The target is the bacterial UPF0102 protein A2297_09190.

Target sequence: MVYYKKEVGKQGEDEAARYLRENGYEITDRNFRTRFGEIDIVALENKDIVFVEVKKRNNSSFGTAQAAVDFRKQGKLVKMAFQYIKSKNCGGANFRFDVLAISNGNIELIKNAFSARRGSYY

Starting binder sequence: HEEEEEEKIIEKLIELLEKLIRKLLGDLFELLKGKDKNKKEIRERIKKYLREMRRVLEYLRKHGDSPEVDEFIESFEVFIEAVEEIIEQ

Backbone model:
């Protein structure tokens, strides 16, 4: 039976946080509330501030969605990131959005999961 | 023939939108780094990108005839609106 869950539970978020720390991220905030919703994890990788969304993957072969974030959700994430940056007065840093997908204990980290090119401005 | 050509055009337009998002996000984050210098220029560039995005969405709405394209357009408009709220502050 394929299990669908729109949100990841506390154990899934704890697994995500451990995975990120093991991969060189420093977690700075979790479940940061904004009026547009919650940012699951905010972390540092090198000097970049990274907003990480933790998602549960659907085992029914919607794999093409793992690299893509719904643009409706992207708009909300951008608003949440902007509010975070102002509230923490950290506008001098570089920023990025990552997705961490969890499926049956497997974790896939998708860096620069928005449509932005990964570091290229060409 | 014609359906295949139209699908190629739609795919290219979606790729164009993705490139515009990258340019726009770069400028948004520069706006947030936040010297007052150049903020007006950055906002005008963002508005230019938004206008280009809306023109592409208008084409997709007229020529895309599938639920997937419709949902893409609606989702992208939410992104555009979020950016507009940010730069109008």
């Amino acid at each position: 039976m394929v299990y669908y869950k729109k949100e990841v539970g506390k154990q899934g978020e704890d697994e995500a946080a451990r995975y990120l720390r093991e991969n060189g991220y420093e977690i700075t905030d979790r479940n940061f509330r904004t009026r547009f919703g919650e940012i699951d994890i905010v972390a540092l990788e090198n000097k970049d501030i990274v907003f990480v969304e933790v998602k549960k993957r659907n085992n029914s072969s919607f794999g093409t969605a793992q690299a893509a974030v719904d643009f409706r959700k992207q708009g909300k994430l951008v608003k949440m990131a902007f509010q975070y940056i102002k509230s923490k007065n950290c506008g001098g840093a570089n920023f990025r959005f990552d997705v961490l997908a969890i499926s049956n204990g497997n974790i896939e980290l998708i860096k620069n999961a928005f449509s932005a090119r990964r570091g290229s401005y060409y | 023939h014609e359906e295949e050509e139209e699908e190629k055009i739609i795919e290219k337009l979606i790729e164009l939108l993705e490139k515009l998002i990258r340019k726009l996000l770069g400028d948004l984050f520069e706006l947030l780094k936040g010297k007052d210098k150049n903020k007006k220029e950055i906002r005008e560039r963002i508005k230019k990108y938004l206008r280009e995005m809306r023109r592409v969405l208008e084409y997709l709405r007229k020529h895309g005839d599938s639920p997937e394209v419709d949902e893409f357009i609606e989702s992208f408009e939410v992104f555009i609106e979020a950016v507009e709220e940010i730069i109008e502050q």

All structures and effects described here come from computation, and none was measured by experiment.

The first mutant is E18→R + R22→A, and this pair is predicted to favor binding. The starting binder has no reliable modelled placement on the target. Now R18, in the binder's first helix, rests against target F71, while A22 grazes target S115. Arginine's long stem may suit the aromatic ring, and alanine may relieve crowding, but their contributions cannot be separated. Both are carried forward.

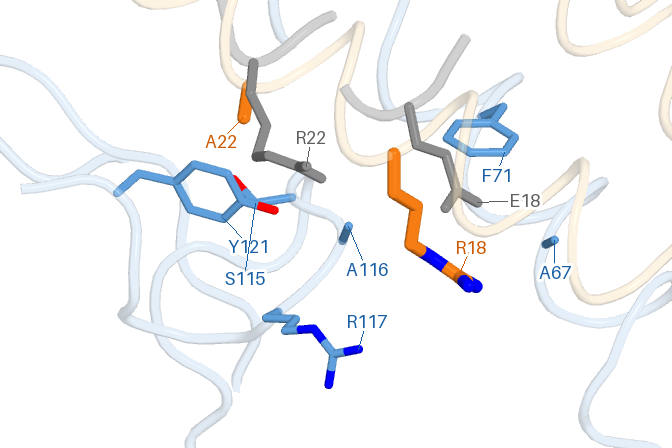
E18→R + R22→A near target F71 and S115, with old side chains gray, new ones orange and target residues blue. In every panel, a dashed line is a polar contact in that particular model; a bond that most other predictions lack is treated as absent in the text.

Here is what F79→D does to this binder: it sharply lowers predicted affinity. F79, in the third helix, lies against target Q74 and G75, and with aspartate there the complex cannot be modelled with confidence. Glycine leaves a helix surface open for a flat ring to cover, and a short, charged group is probably a poor substitute. F79 stays.

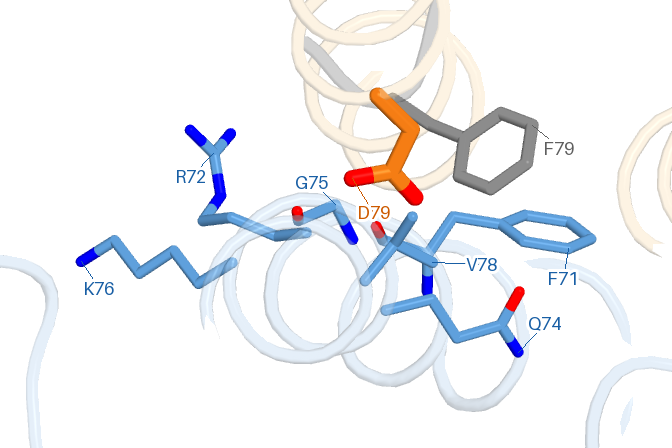
F79→D, overlaid on the earlier pose, near target Q74 and G75.

If you make L32→P, predicted binding goes up by a large margin. Proline keeps this first-helix position's contacts with target F82 and I85 and adds G91. Elsewhere, binder I86 gains target K79, and binder R18 meets target R118 despite their like charges. Proline usually disrupts helices, but here its compact ring or constrained backbone may improve the fit. This becomes the best design so far.

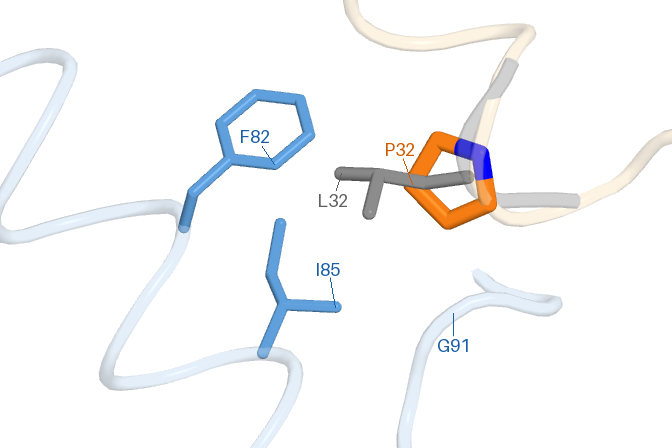
L32→P beside target F82, I85 and G91.

The A82→D form of the binder is expected to grip the target less tightly. Alanine, in the third helix, sits against target G75 and K79. Aspartate forms a salt bridge with K79 but loses G75, and binder R18 leaves target R118. The ion pair apparently does not make up for the close fit of a methyl group, so alanine remains.

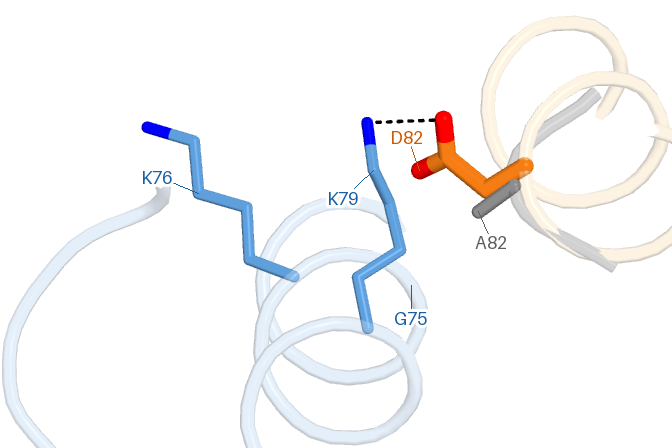
A82→D beside target G75 and K79.

Computed against the best design so far, E15→D + R18→A + K33→L is strongly negative for binding. All three lie in the first helix. D15 still brushes target R118, but A18 gives up target F71 and R118, only grazing R117. L33 trades a contact with target G92 and a hydrogen bond to N94 for a contact with G91. The binder shifts, and its new hydrophobic contacts do not seem to compensate. The set is dropped.

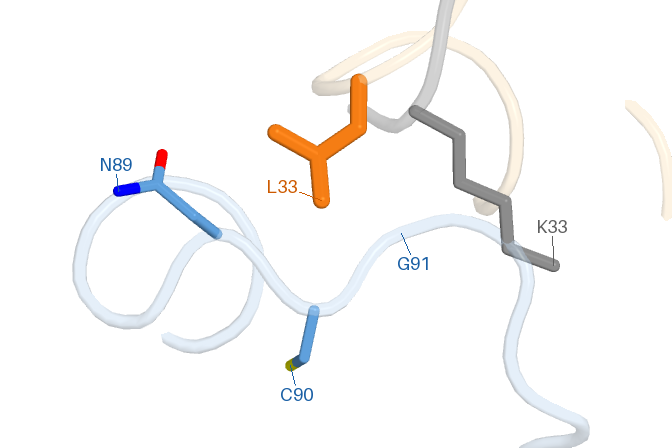
K33→L near target C90 and G91, with the old binder overlaid on the new pose.

Bearing E15→I, the binder is predicted to bind more weakly. Glutamate only skims target R118, and isoleucine has no lasting partner. Binder R18 loses R118 and binder P32 loses target G91, although other contacts form. An acidic residue may help beside the target's arginines, but so faint a contact explains little. E15 is retained.

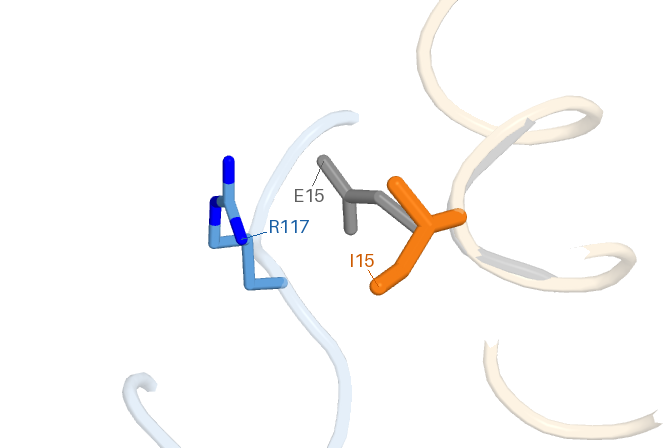
E15→I near target R117, with the old binder overlaid on the new pose.

Taken together, E68→I + E85→S appears roughly binding-neutral in the model. In the third helix, I68 touches target T64 just as glutamate does. S85 gives up a salt bridge with target K79, and binder I86 loses K79 too. That bridge may be worth little, unless isoleucine offsets its loss. Neither mutation is adopted.

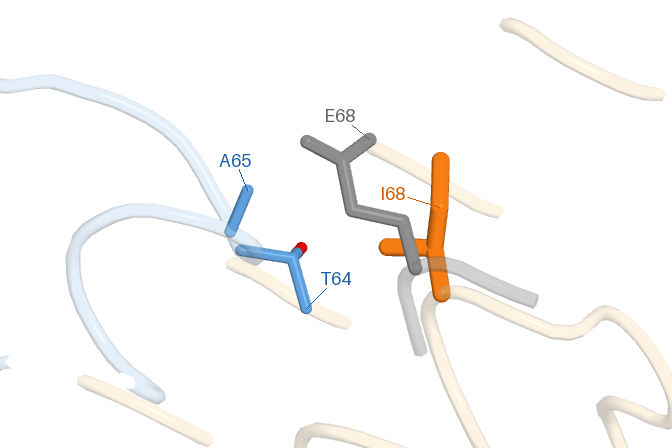
E68→I beside target T64 and A65.

With P32→M + A82→F, predicted affinity falls steeply. Methionine keeps target F82 but loses I85 and G91. The binder's new phenylalanine reaches target K79 and F82 while losing G75, and binder L25 slips from target F97 to V78. Larger side chains may hold the surfaces apart, though either could be responsible. Both are discarded.

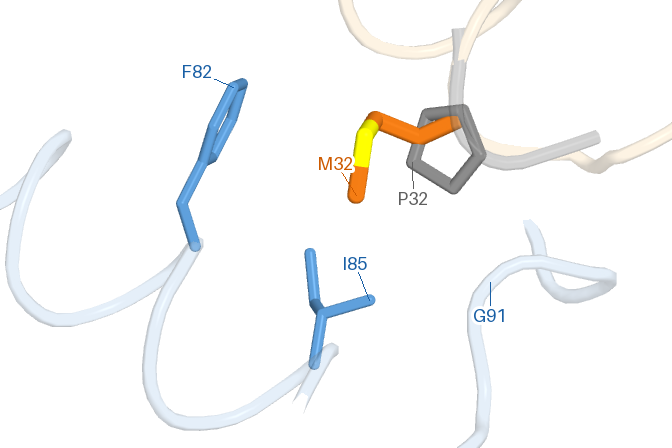
P32→M beside target F82, I85 and G91.

If you make F29→W + A82→L + I86→K, computed binding goes far down, and no dependable placement remains. Binder F29 normally nestles among target F82, I85, F95 and F97, where tryptophan may be too large. Leucine adds bulk opposite target G75, while lysine puts a positive charge where I86 meets target V78, K79 and F82. Any of these could hurt, and none is kept.

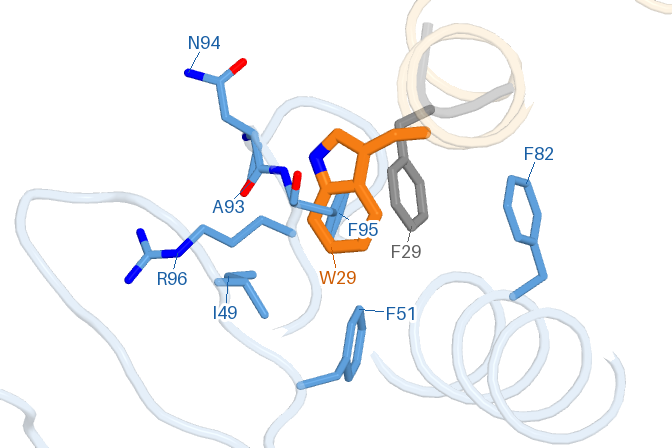
F29→W, overlaid on the earlier pose, near target F51, F82 and F95.

The R18→L + S75→T + F76→D form is predicted to hold the target much less tightly, again without a trustworthy pose. Binder R18 and F76 both ordinarily touch target F71, and binder S75 fits against target A68 and R72. A charge beside the aromatic ring, or a branched side chain in a close space, could plausibly upset this patch. The best design so far stands.

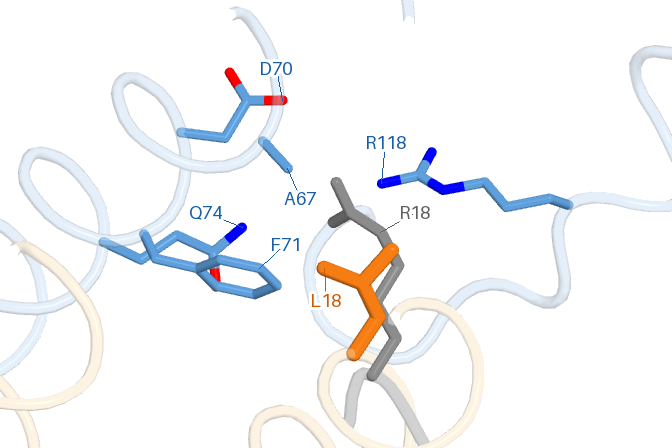
R18→L, overlaid on the earlier pose, near target F71 and R118.

The computed outcome for E68→M + V69→T is essentially flat for binding. M68 keeps target T64 and adds A65, while T69 loses valine's faint touch on T64. Position 68 has now accommodated charged, branched and flexible side chains, suggesting a permissive edge of the interface. The pair is not carried forward.

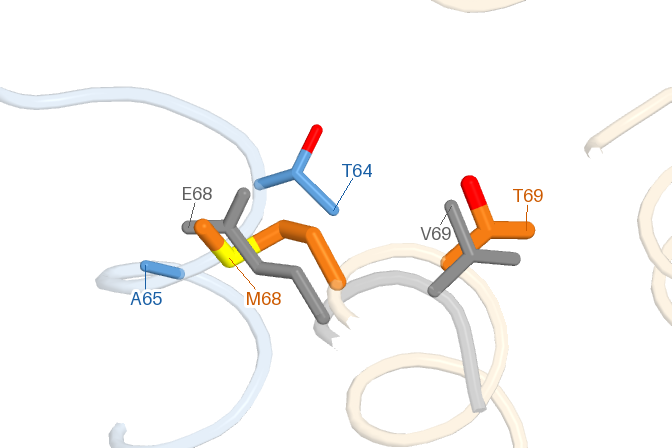
E68→M + V69→T beside target T64 and A65.

Carrying P32→V, the binder is expected to bind less strongly. Valine retains target F82 and I85 but exchanges G91 for F95, and binder F29 loses target I85. Binder Q89 gains a hydrogen bond to target K86, apparently to little avail. Since both leucine and valine trail proline, its particular shape seems to matter more than hydrophobicity alone. Proline stays.

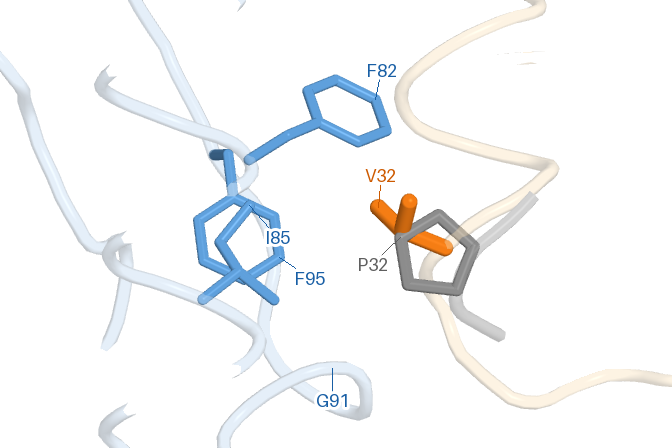
P32→V among target F82, I85, G91 and F95.

As a group, I14→T + K33→L + I86→L appears to disfavor binding in the prediction. T14, in the first helix, loses isoleucine's contact with target F71, while L86 preserves its position's contacts. L33 again forfeits the hydrogen bond to target N94, and again the binder shifts and its P32 leaves target G91. The repetition suggests that lysine helps position this part of the binder, although K33→L is never tested alone. The group is set aside.

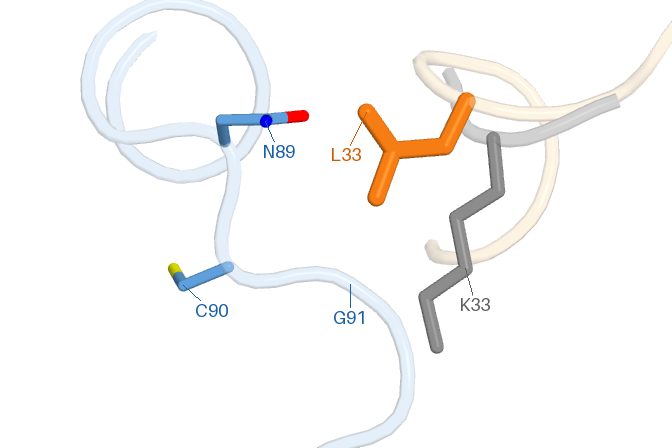
K33→L near target N89 and G91, with the old binder overlaid on the new pose.

What F29→Y + V69→T does is lower predicted affinity greatly. Tyrosine keeps target F95 and F97 but loses F82 and I85, the pose moves, and binder L25 loses target F97. T69 again has no steady partner. Because V69→T appeared earlier in a neutral pair, tyrosine is the likelier cause, perhaps because its hydroxyl is awkward in a hydrophobic pocket. Neither is kept.

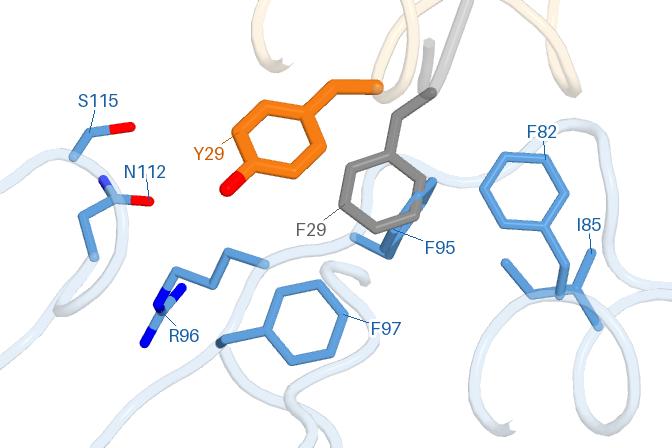
F29→Y among target F82, I85, F95 and F97.

If you make S75→A + F76→G + I86→V, modelled binding goes up. All three third-helix side chains shrink. A75 adds target F71 to its contacts with A68 and R72, G76 only grazes F71, and V86 keeps target K79 and F82 while releasing V78. In the first helix, binder L28 gains target V78, and binder F29 gains target F51 and A81. Trimming one helix may let the other settle more deeply. The three together give the new best design so far.

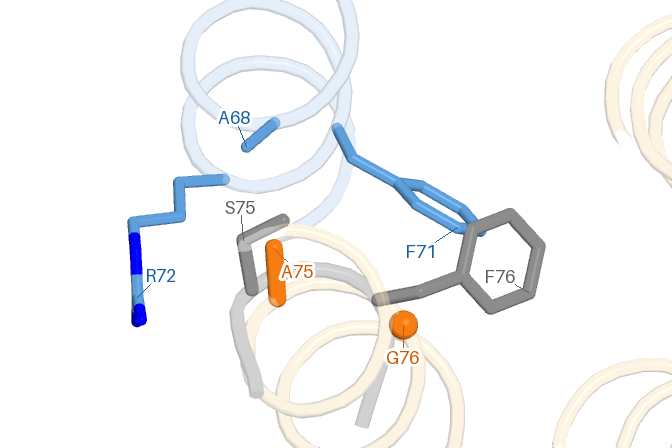
S75→A + F76→G beside target A68, F71 and R72.

The R18→E + M53→F form has a much looser predicted grip. R18, which now lies against target S115, gives way to a glutamate that merely brushes target F114 and R117. In the second helix, F53 touches target F71 as methionine does, but binder F79 loses that ring and binder I21 loses target F114. Crowding around F71 and the charge reversal are both possible causes. R18 and M53 remain.

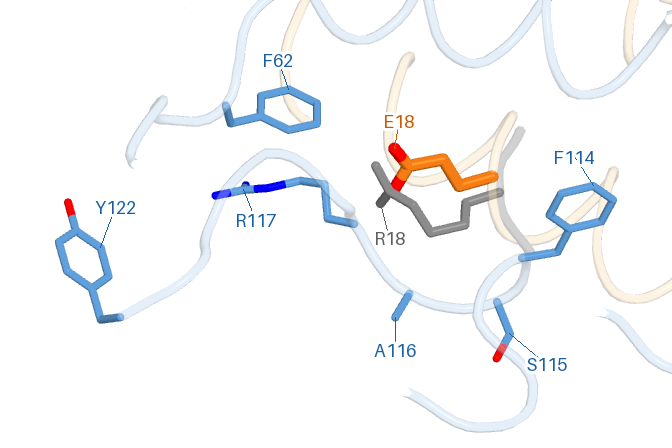
R18→E near target F114, S115 and R117.

Against the best design so far, A22→T + L25→M + K33→Y computes as strongly negative for binding. T22 makes only light contact with target S115 and A116, M25 swaps target F97 for V78, and Y33 loses the hydrogen bond to target N94. Binder F29 also loses target F51, A81 and I85, suggesting that the changes jointly unseat the first helix. None is adopted.

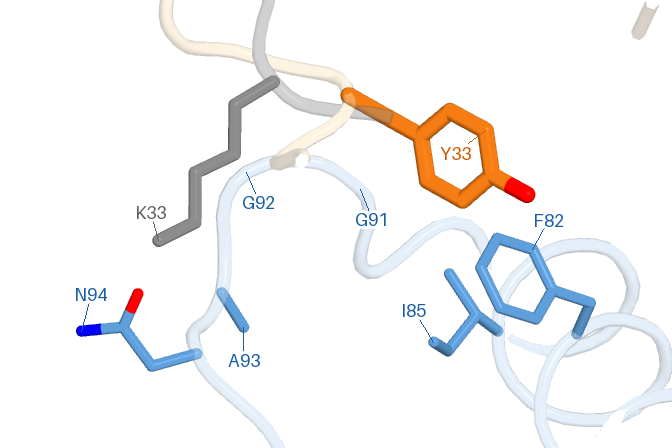
K33→Y near target G91, G92 and N94.

Bearing L28→P + F79→T + V86→Y, the binder is predicted to bind far more weakly and cannot be placed reliably. Proline replaces a leucine that touches target V78 and F82, and may distort the first helix. Threonine removes the ring covering target F71, Q74 and G75, while tyrosine adds bulk beside target K79 and F82. The cause cannot be singled out, and all three are dropped.

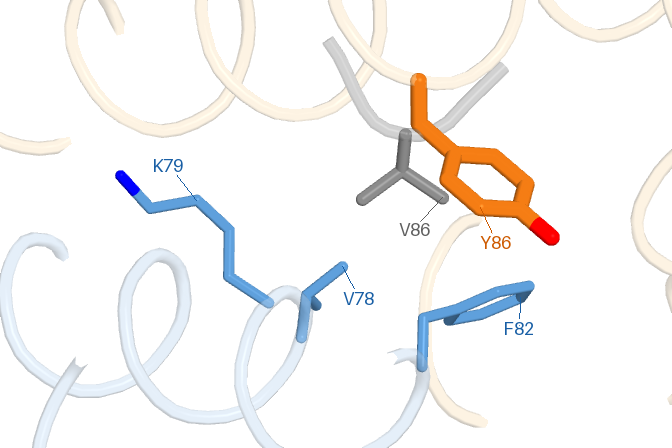
V86→Y, overlaid on the earlier pose, near target V78, K79 and F82.

The best design overall carries E18→R + R22→A + L32→P + S75→A + F76→G + I86→V. Its predicted binding is far better than the start's, and its interface is modelled with confidence.

Final binder sequence: HEEEEEEKIIEKLIELLRKLIAKLLGDLFELPKGKDKNKKEIRERIKKYLREMRRVLEYLRKHGDSPEVDEFIEAGEVFIEAVEEVIEQ

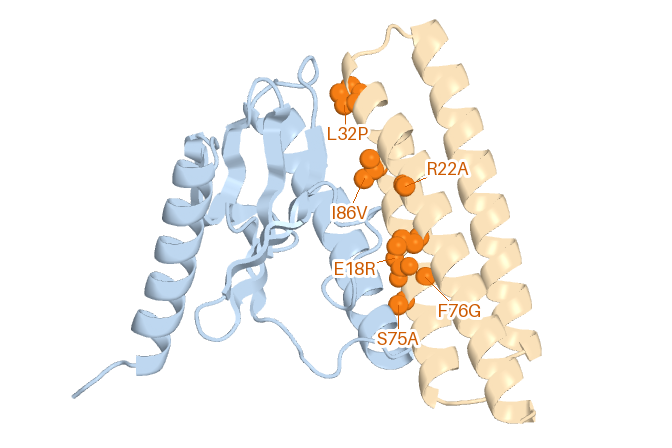
The final complex, with the target pale blue, the binder pale orange and side chains changed from the start as orange spheres.

The predictions favor a largely hydrophobic interface carried by the binder's first and third helices. In the first, phenylalanine at 29 fills the pocket of target F51, A81, F82, I85, F95 and F97, supported by binder I21, L25 and L28. Proline is preferred at 32, with lysine at 33 to hydrogen-bond to target N94. Binder R18 and A22 suit the target's S115 loop, and glutamate does better than isoleucine at 15.

In the third helix, the predictions favor phenylalanine at 79 over target F71, Q74 and G75, with binder F72 also touching F71. Small residues surround it: alanine at 82 and, as a set, A75, G76 and V86. Binder E71 and E74 pair with target R72, while positions 68, 69 and 85 seem tolerant.

The clearest things to avoid are aspartate at 79 or 82 and leucine or valine at 32. Combined mutations also caution against larger rings at 29, bulk at 82 or 86, and replacing R18 or K33. In these models, close fit seems to count for more than an extra salt bridge.